The target is a DUF551 domain-containing protein from a marine sediment metagenome.

Target sequence, possibly one domain of the protein: MNECKWISADHLPPNVDYGWSDRVLICQFKPGDLHPMLLLASYNFPSGEWRSAMGIIENVTHWQPLPDYPREEGR

Starting nanobody, numbered sequentially along the chain: QVQLQESGGGLVQAGSSLRLACAATGSTSGIYIMGWYRQAPGKQRGMVAIIARGGNTVYADSVKGRFTISRDNAKNTVYLQMNSLKPEDTATYYCHALKRDRGGYYYSSKDYWGQGTQVTVSS

Backbone model:
């Protein structure tokens, strides 16, 4: 049985791009939700905000790396 | 520029199945995640399922065991097989692609969206 890979948002993803994390899978758990909403987002260290294609995401509780973590190409 | 073209939505009764398709055209090199999101009126758009280039998938808890995402690499097309549909699955379903921007100062990815296709599940 696969182990849960969710990381608490108390532990931020690495700053890999001038104050930004790479895009990661996040878990957004709003008050009253039975199930968290999943989204892709990057963390911005200067602002302390999670940013997605839909804008700033509040109430991020957990994150994990994207599946099949992309490798740098064209070195 | 990437263009995403969706198909397969419709009105069905609860318990029915639908299969959504999303074809990617244009500058598709560098796309590393494709997937489906959905948005019901008054709610935020949220992930349903994603599939990575290597074939690994992630599903929202509410659809696990009922929905299957797959892709046809030869056609640059992803599919969402939706079984055992429930009224709460009613939403506009959007295809999404995440493309890595090579060579920039930022480690950034660009988002591309389809126009959305309506899925309505009546009880």
């Amino acid at each position: 049985m696969n182990e849960c890979k969710w990381i608490s948002a108390d532990h931020l993803p690495p700053n890999v791009d001038y104050g930004w994390s790479d895009r990661v899978l996040i878990c957004q758990f709003k008050p009253g939700d039975l199930h968290p909403m999943l989204l892709l987002a990057s963390y911005n260290f200067p602002s302390g905000e999670w940013r997605s294609a839909m804008g700033i995401i509040e109430n991020v509780t957990h994150w994990q790396p994207l599946p099949d973590y992309p490798r740098e190409e064209g070195r | 520029q990437v263009q995403l073209q969706e198909s397969g939505g419709g009105l069905v009764q609860a318990g029915s199945s639908l299969r959504l398709a999303c074809a990617a055209t244009g500058s598709t090199s560098g796309i590393y995640i494709m997937g489906w999101y959905r948005q019901a009126p008054g709610k935020q758009r949220g992930m349903v399922a994603i599939i990575a280039r290597g074939g690994n998938t992630v599903y929202a808890d509410s659809v696990k065991g009922r929905f299957t995402i797959s892709r046809d690499n030869a056609k640059n097309t992803v599919y969402l097989q939706m079984n055992s549909l429930k009224p709460e699955d009613t939403a506009t379903y959007y295809c999404h692609a995440l493309k890595r921007d090579r060579g920039g100062y930022y480690y950034s990815s660009k988002d591309y969206w389809g126009q959305g296709t309506q899925v309505t599940v009546s009880s």

All structures and effects on binding described here are computed predictions, and none was measured in a laboratory.

## Binder positions 32 and 96

With the starting nanobody as the reference, the first variant has isoleucine in place of Tyr32 and arginine in place of His96. Tyr32, in CDR1, rests against target Leu66 and Pro70, while His96, in CDR3, grazes target Leu40. The pair is predicted to be harmful. No reliable bound arrangement emerges, so neither swap can be singled out.

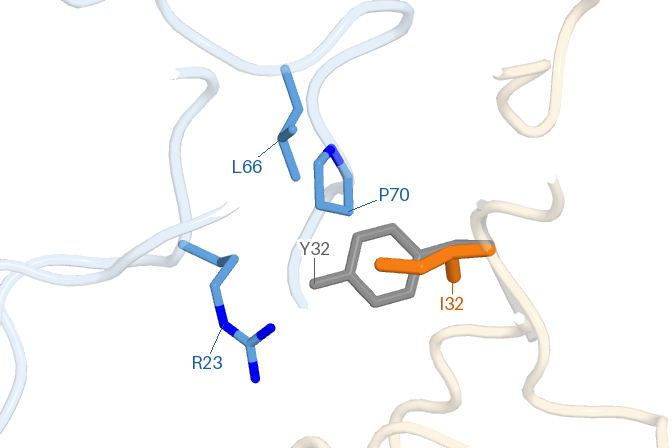
Isoleucine in place of Tyr32, overlaid on the reference pose near target Arg23, Leu66 and Pro70, with the old side chain gray, the new one orange and target residues blue. Throughout, dashed lines are the polar contacts of just the one model drawn; the discussion ignores those that don't recur across predictions.

## Binder positions 98 and 111

Two CDR3 swaps follow: proline in place of Leu98, which lies against target Arg23, and tyrosine in place of Asp111, which forms a salt bridge with that arginine and touches target Ala53. Predicted binding is greatly reduced, and the placement becomes uncertain. Tyrosine cannot supply the negative charge and proline restricts the backbone, so either could disturb the hold on the arginine.

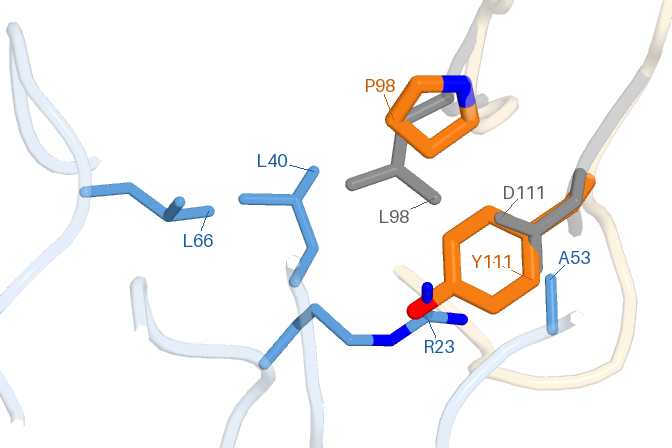
Proline in place of Leu98 and tyrosine in place of Asp111, overlaid on the reference pose near target Arg23, Leu40, Ala53 and Leu66.

## Binder positions 32 and 109

Isoleucine in place of Tyr32, the neighbor of target Leu66 and Pro70, now accompanies lysine in place of Ser109, whose backbone hydrogen-bonds to target Arg23. The predicted effect is strongly negative, with no dependable pose. A lysine beside the target's arginine may be repelled, although the isoleucine could also contribute.

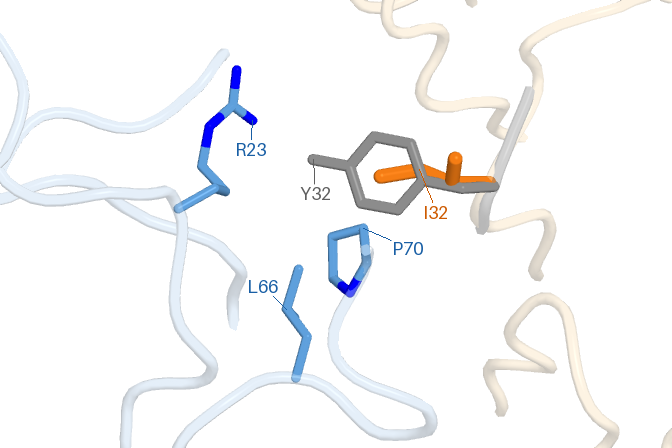
Isoleucine in place of Tyr32, overlaid on the reference pose beside target Arg23, Leu66 and Pro70.

## Binder positions 32 and 102

This variant carries aspartate in place of Tyr32, removing the ring from target Leu66 and Pro70, and lysine in place of Arg102, a CDR3 residue without a stable partner. The combination is predicted to be harmless, though no better than the reference.

Asp32 sits near the like charge of target Asp68, and framework contacts with target Leu39, Leu40 and Met54 lapse. In possible compensation, binder Ile33 reaches target Leu66, and binder Tyr105 reaches target Val16 and Asp22. The ring at position 32 appears dispensable, so its loss alone hardly explains the isoleucine variants.

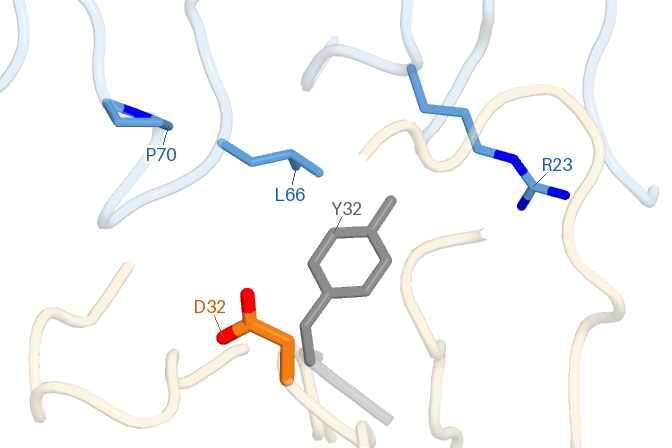
Aspartate in place of Tyr32, shown with target Arg23, Leu66 and Pro70.

## Binder positions 52 and 106

Threonine in place of Ala52, a CDR2 residue set against target Pro67 and Asp68, is paired with aspartate in place of Tyr106, a CDR3 residue that brushes target Asp17. Together they are predicted to be very harmful, leaving the complex ill defined. A branched side chain may crowd the proline, or the new acid may repel the target's aspartate.

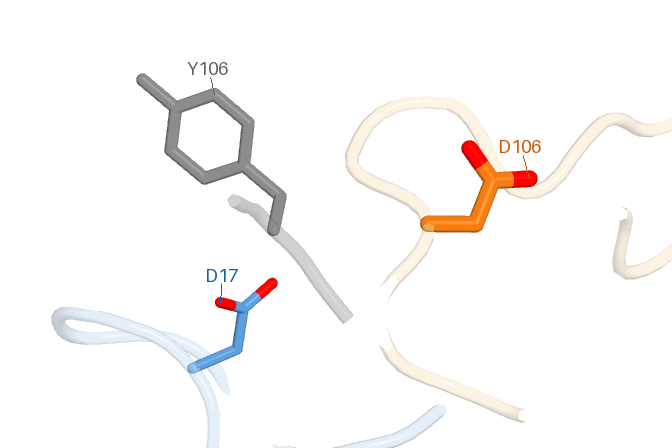
Aspartate in place of Tyr106, overlaid on the reference pose next to target Asp17.

## Binder positions 102 and 107

Here CDR3 receives glycine in place of Arg102, which has no lasting target contact, and serine in place of Tyr107, which leans on target Asp17 and hydrogen-bonds to it through the backbone. Predicted binding is essentially unchanged, and the reference stays. Gly102 also lacks a partner and Ser107 only skims the aspartate, suggesting that neither original side chain contributes much in this design.

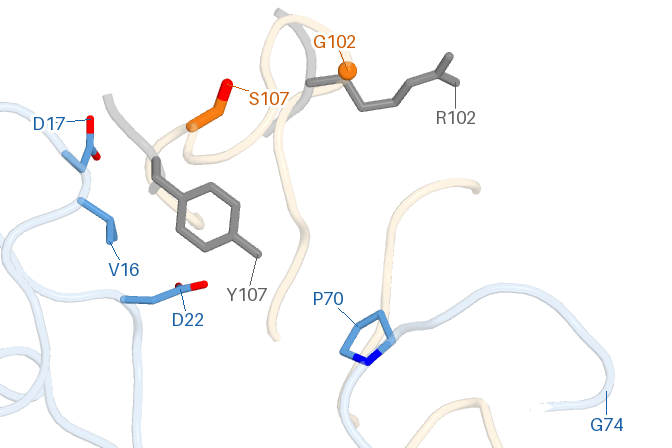
Glycine in place of Arg102 and serine in place of Tyr107, with target Val16, Asp17, Asp22 and Pro70.

## Binder positions 55 and 100

The swaps are tyrosine in place of Gly55, whose CDR2 backbone hydrogen-bonds to target Asp68, and tyrosine in place of Arg100, a CDR3 residue in faint contact with target Pro70. The predicted effect is negative, and no trustworthy pose is found. The CDR2 turn may need glycine's flexibility, or one of the rings may lack room.

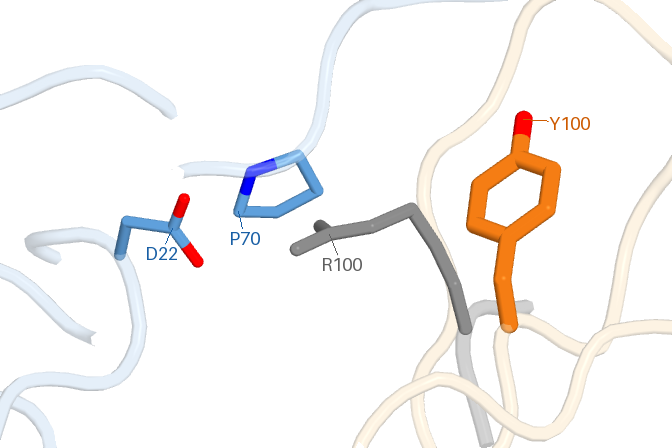
Tyrosine in place of Arg100, overlaid on the reference pose near target Asp22 and Pro70.

## Binder positions 32 and 106

Lysine in place of Tyr32, which contacts target Leu66 and Pro70, comes with lysine in place of Tyr106, at the edge of target Asp17. Predicted binding is sharply reduced. Without a settled pose, contacts cannot explain why, but putting positive charges near acidic target residues is evidently not sufficient.

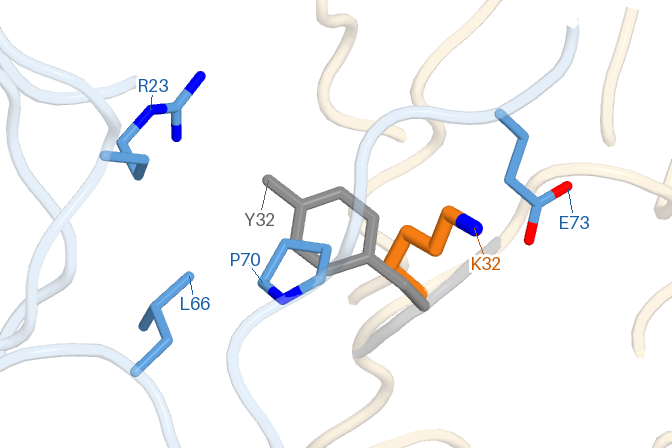
Lysine in place of Tyr32, overlaid on the reference pose with target Arg23, Leu66, Pro70 and Glu73.

## Binder positions 58 and 109

Isoleucine in place of Val58, a CDR2 residue packed against target Leu25 and Pro67, is combined with alanine in place of Ser109, the backbone partner of target Arg23. The predicted effect is neutral, and neither swap is kept.

Both new residues preserve the old contacts. Binder Ile33 gains target Leu66, while framework contacts with target Leu39, Leu40 and Met54 drop away. The hydrophobic patch apparently accepts an extra carbon, and a backbone bond has no need of serine's hydroxyl.

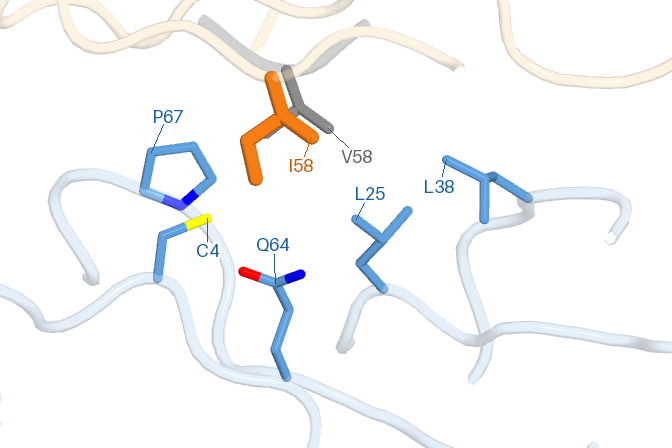
Isoleucine in place of Val58, among target Leu25, Leu38, Gln64 and Pro67.

## Binder positions 100 and 104

Within CDR3, this variant has leucine in place of Arg100, which scarcely meets target Pro70, and arginine in place of Gly104, which has no steady partner. Predicted binding is improved, and the variant becomes the reference.

Leu100 settles against target Pro70, and Arg104 forms a salt bridge with target Asp22. Binder Ile33 shifts from target Pro67 to Leu66, and binder Tyr107 stops packing against target Asp17. A nonpolar side chain suits the proline and a positive one suits the aspartate, so both swaps plausibly contribute.

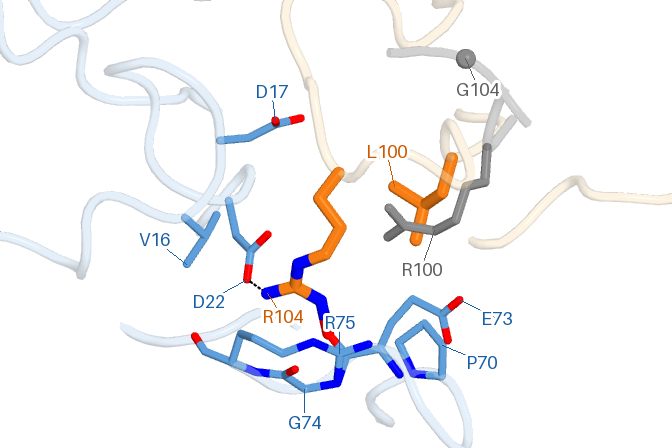
Leucine in place of Arg100 and arginine in place of Gly104, with the old binder overlaid on the new pose near target Val16, Asp17, Asp22 and Pro70.

## Binder positions 29 and 53

Phenylalanine in place of Ser29, a CDR1 residue with no consistent target contact, joins tyrosine in place of Arg53, a CDR2 residue lightly touching target Asp68. The pair is predicted to be helpful, and both swaps enter the reference.

Neither ring makes a steady contact, so any benefit is probably indirect. Binder Arg104 now packs against target Val16 and Asp22, and binder Tyr107 returns to target Asp17. Meanwhile, binder Tyr32 and Gly55 release target Asp68, and binder Ile33 leaves target Leu66.

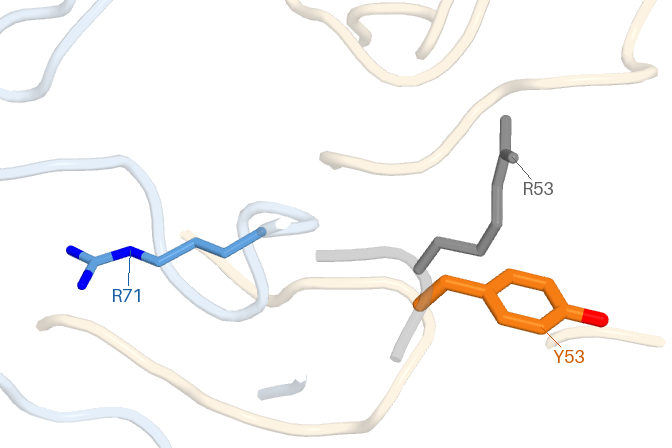
Tyrosine in place of Arg53, shown with target Arg71.

## Binder positions 98 and 107

The next swaps are valine in place of Leu98, now loosely touching target Arg23, Leu40 and Leu66, and phenylalanine in place of Tyr107, which lies against target Asp17 and Trp20 and bonds to Arg23 through its backbone. The predicted effect is negative.

Val98 no longer reaches target Leu66. Phe107 keeps target Trp20 but moves toward Ser42 and Arg51, giving up the backbone bond, and binder Trp113 loses target Met54. Since serine was tolerated at position 107 earlier, a shift of the loop seems a likelier cause than a strict need for tyrosine.

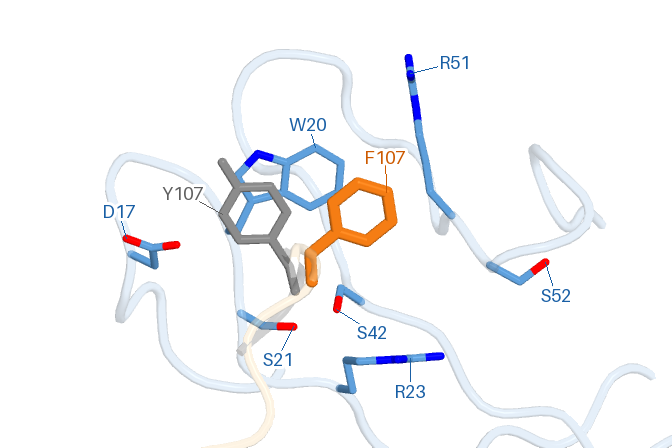
Phenylalanine in place of Tyr107, surrounded by target Asp17, Trp20, Arg23, Ser42 and Arg51.

## Binder positions 33 and 52

This variant has leucine in place of Ile33, which contacts target Pro67 from CDR1, and serine in place of Ala52, which contacts target Pro67 and Asp68. Predicted binding is improved, making this the new reference.

Leu33 packs against target Leu66, and Ser52 retains only the proline. Binder Met47 loses target Leu39 and Leu40, and binder Gly54 loses its backbone bond to target Asp68. Leucine's shape may fit the hydrophobic surface better, though the contacts explain the gain only partly.

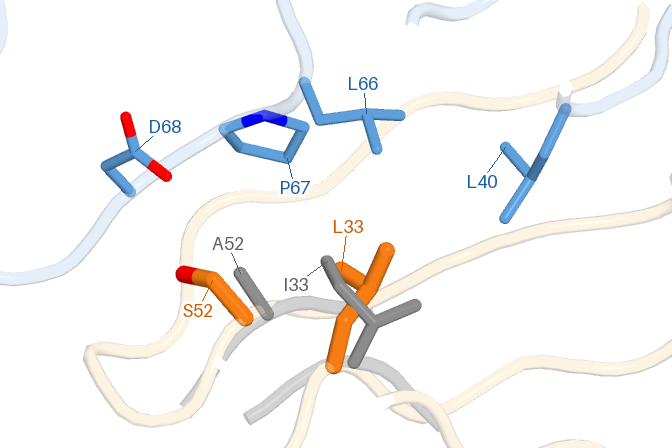
Leucine in place of Ile33 and serine in place of Ala52, with target Leu40, Leu66, Pro67 and Asp68.

## Binder positions 33 and 106

Aspartate in place of Leu33, the partner of target Leu66, is tested with glycine in place of Tyr106, which skirts target Asp17, Asp22 and Arg23. The pair is predicted to be severely harmful, and no clear pose survives. A charge against the target's leucine is probably costly. However, all three variants lacking Tyr106 fare very poorly, hinting that this ring supports CDR3, although it is never swapped alone.

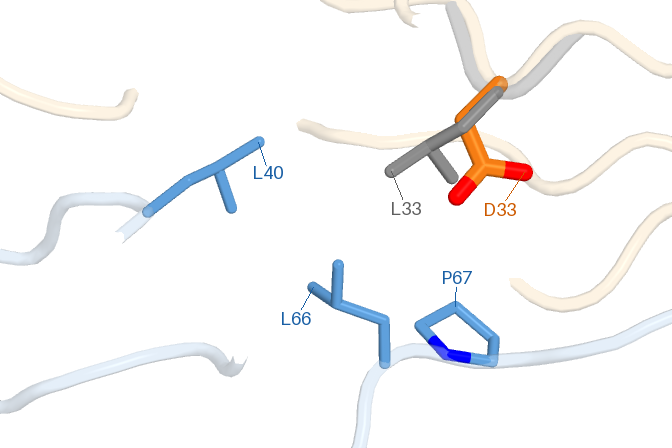
Aspartate in place of Leu33, overlaid on the reference pose near target Leu40, Leu66 and Pro67.

## Binder positions 56 and 105

Leucine in place of Asn56, a CDR2 residue now just brushing target Pro67, accompanies histidine in place of Tyr105. This CDR3 tyrosine spans target Arg23, Leu66 and Asp68, and shares a backbone-to-backbone hydrogen bond with the arginine. Predicted binding is much reduced, with the placement unresolved. Histidine may be too short to span these residues, though the leucine could be responsible instead.

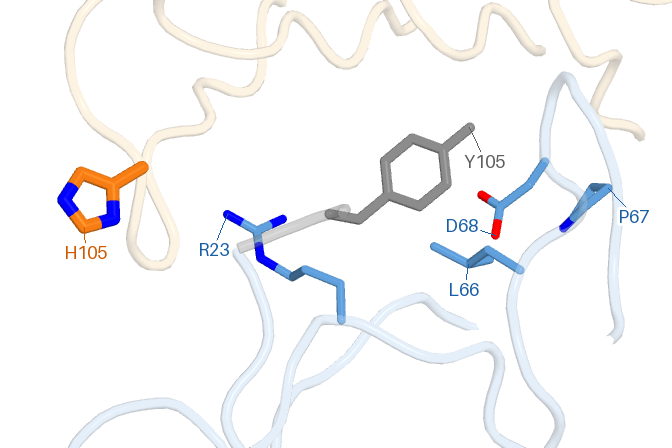
Histidine in place of Tyr105, overlaid on the reference pose with target Arg23, Leu66, Pro67 and Asp68.

## Binder positions 52 and 100

Alanine in place of Ser52 restores the original residue beside target Pro67, and comes with lysine in place of Leu100, which now rests on target Asp68. The swaps are predicted to be harmful. Ala52 regains contact with the aspartate, whereas Lys100 hardly touches it despite the opposite charge. Compact packing may matter more than charge at position 100, but losing serine's hydroxyl could also count.

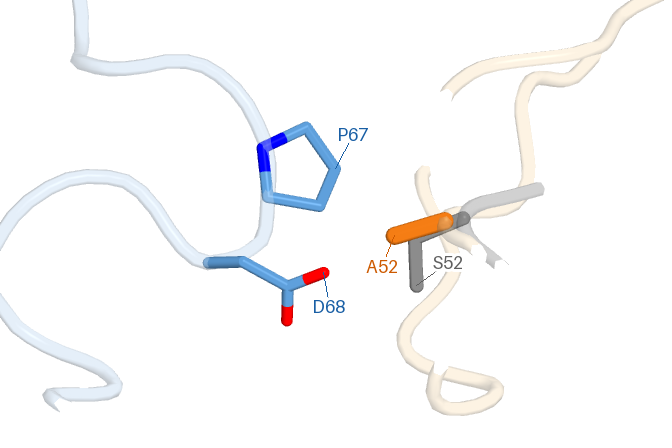
Alanine in place of Ser52, beside target Pro67 and Asp68.

## Binder positions 54 and 105

Serine in place of Gly54, a CDR2 residue grazing target Tyr69, is paired with phenylalanine in place of Tyr105, the ring across target Arg23, Leu66 and Asp68. The predicted effect is strongly negative, and no credible pose remains. Read with the histidine variant, this suggests that tyrosine's length and hydroxyl matter, although each variant also alters CDR2.

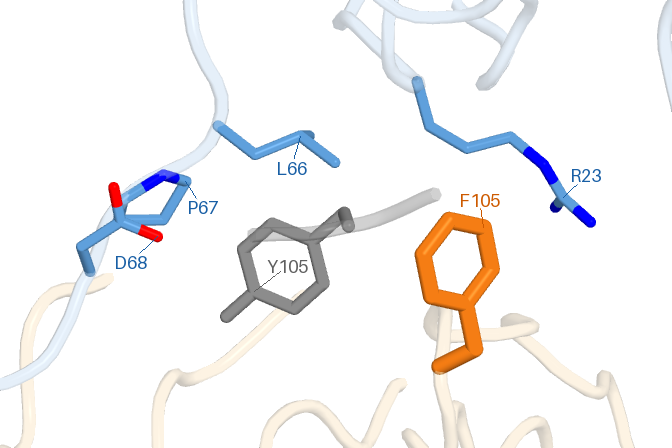
Phenylalanine in place of Tyr105, overlaid on the reference pose with target Arg23, Leu66, Pro67 and Asp68.

## The resulting design and the target's preferences

The best design overall carries Phe29, Leu33, Ser52, Tyr53, Leu100 and Arg104. Its predicted binding is greatly improved over the start, and its interface is modelled with confidence.

Final sequence: QVQLQESGGGLVQAGSSLRLACAATGSTFGIYLMGWYRQAPGKQRGMVAIISYGGNTVYADSVKGRFTISRDNAKNTVYLQMNSLKPEDTATYYCHALKLDRGRYYYSSKDYWGQGTQVTVSS

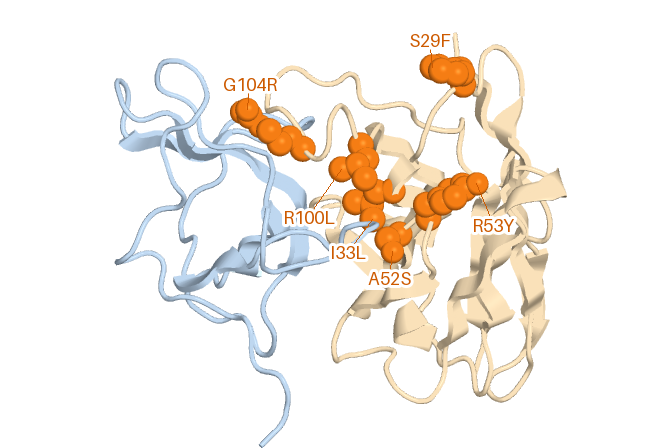
The whole final complex, with the target pale blue, the binder pale orange and side chains that differ from the start as orange spheres.

The predictions favor a CDR3 that surrounds target Arg23, with a negative charge at binder position 111, leucine at 98, tyrosine at 105, and backbone hydrogen bonds from 105, 107 and 109. Nearby, target Val16 and Asp22 suit a long, positive side chain at binder position 104.

The target's Leu25, Leu66 and Pro67 call for aliphatic residues at binder positions 33, 50 and 58, with a small residue such as serine at 52. Leucine is favored at binder position 100, beside target Asp68. The framework completes the interface: binder Gln44 meets target Met37, binder Met47 packs and pairs backbones with target Leu38, and binder Arg45 and Trp113 contact target Met54.

Because the swaps come in pairs, individual cautions remain inferences. The predictions argue against charge at binder position 33, lysine at 100 or 109, proline at 98, losing the acid at 111, and replacing the glycines at 54 and 55 or the tyrosines at 105 and 106. Binder position 102 appears the most forgiving.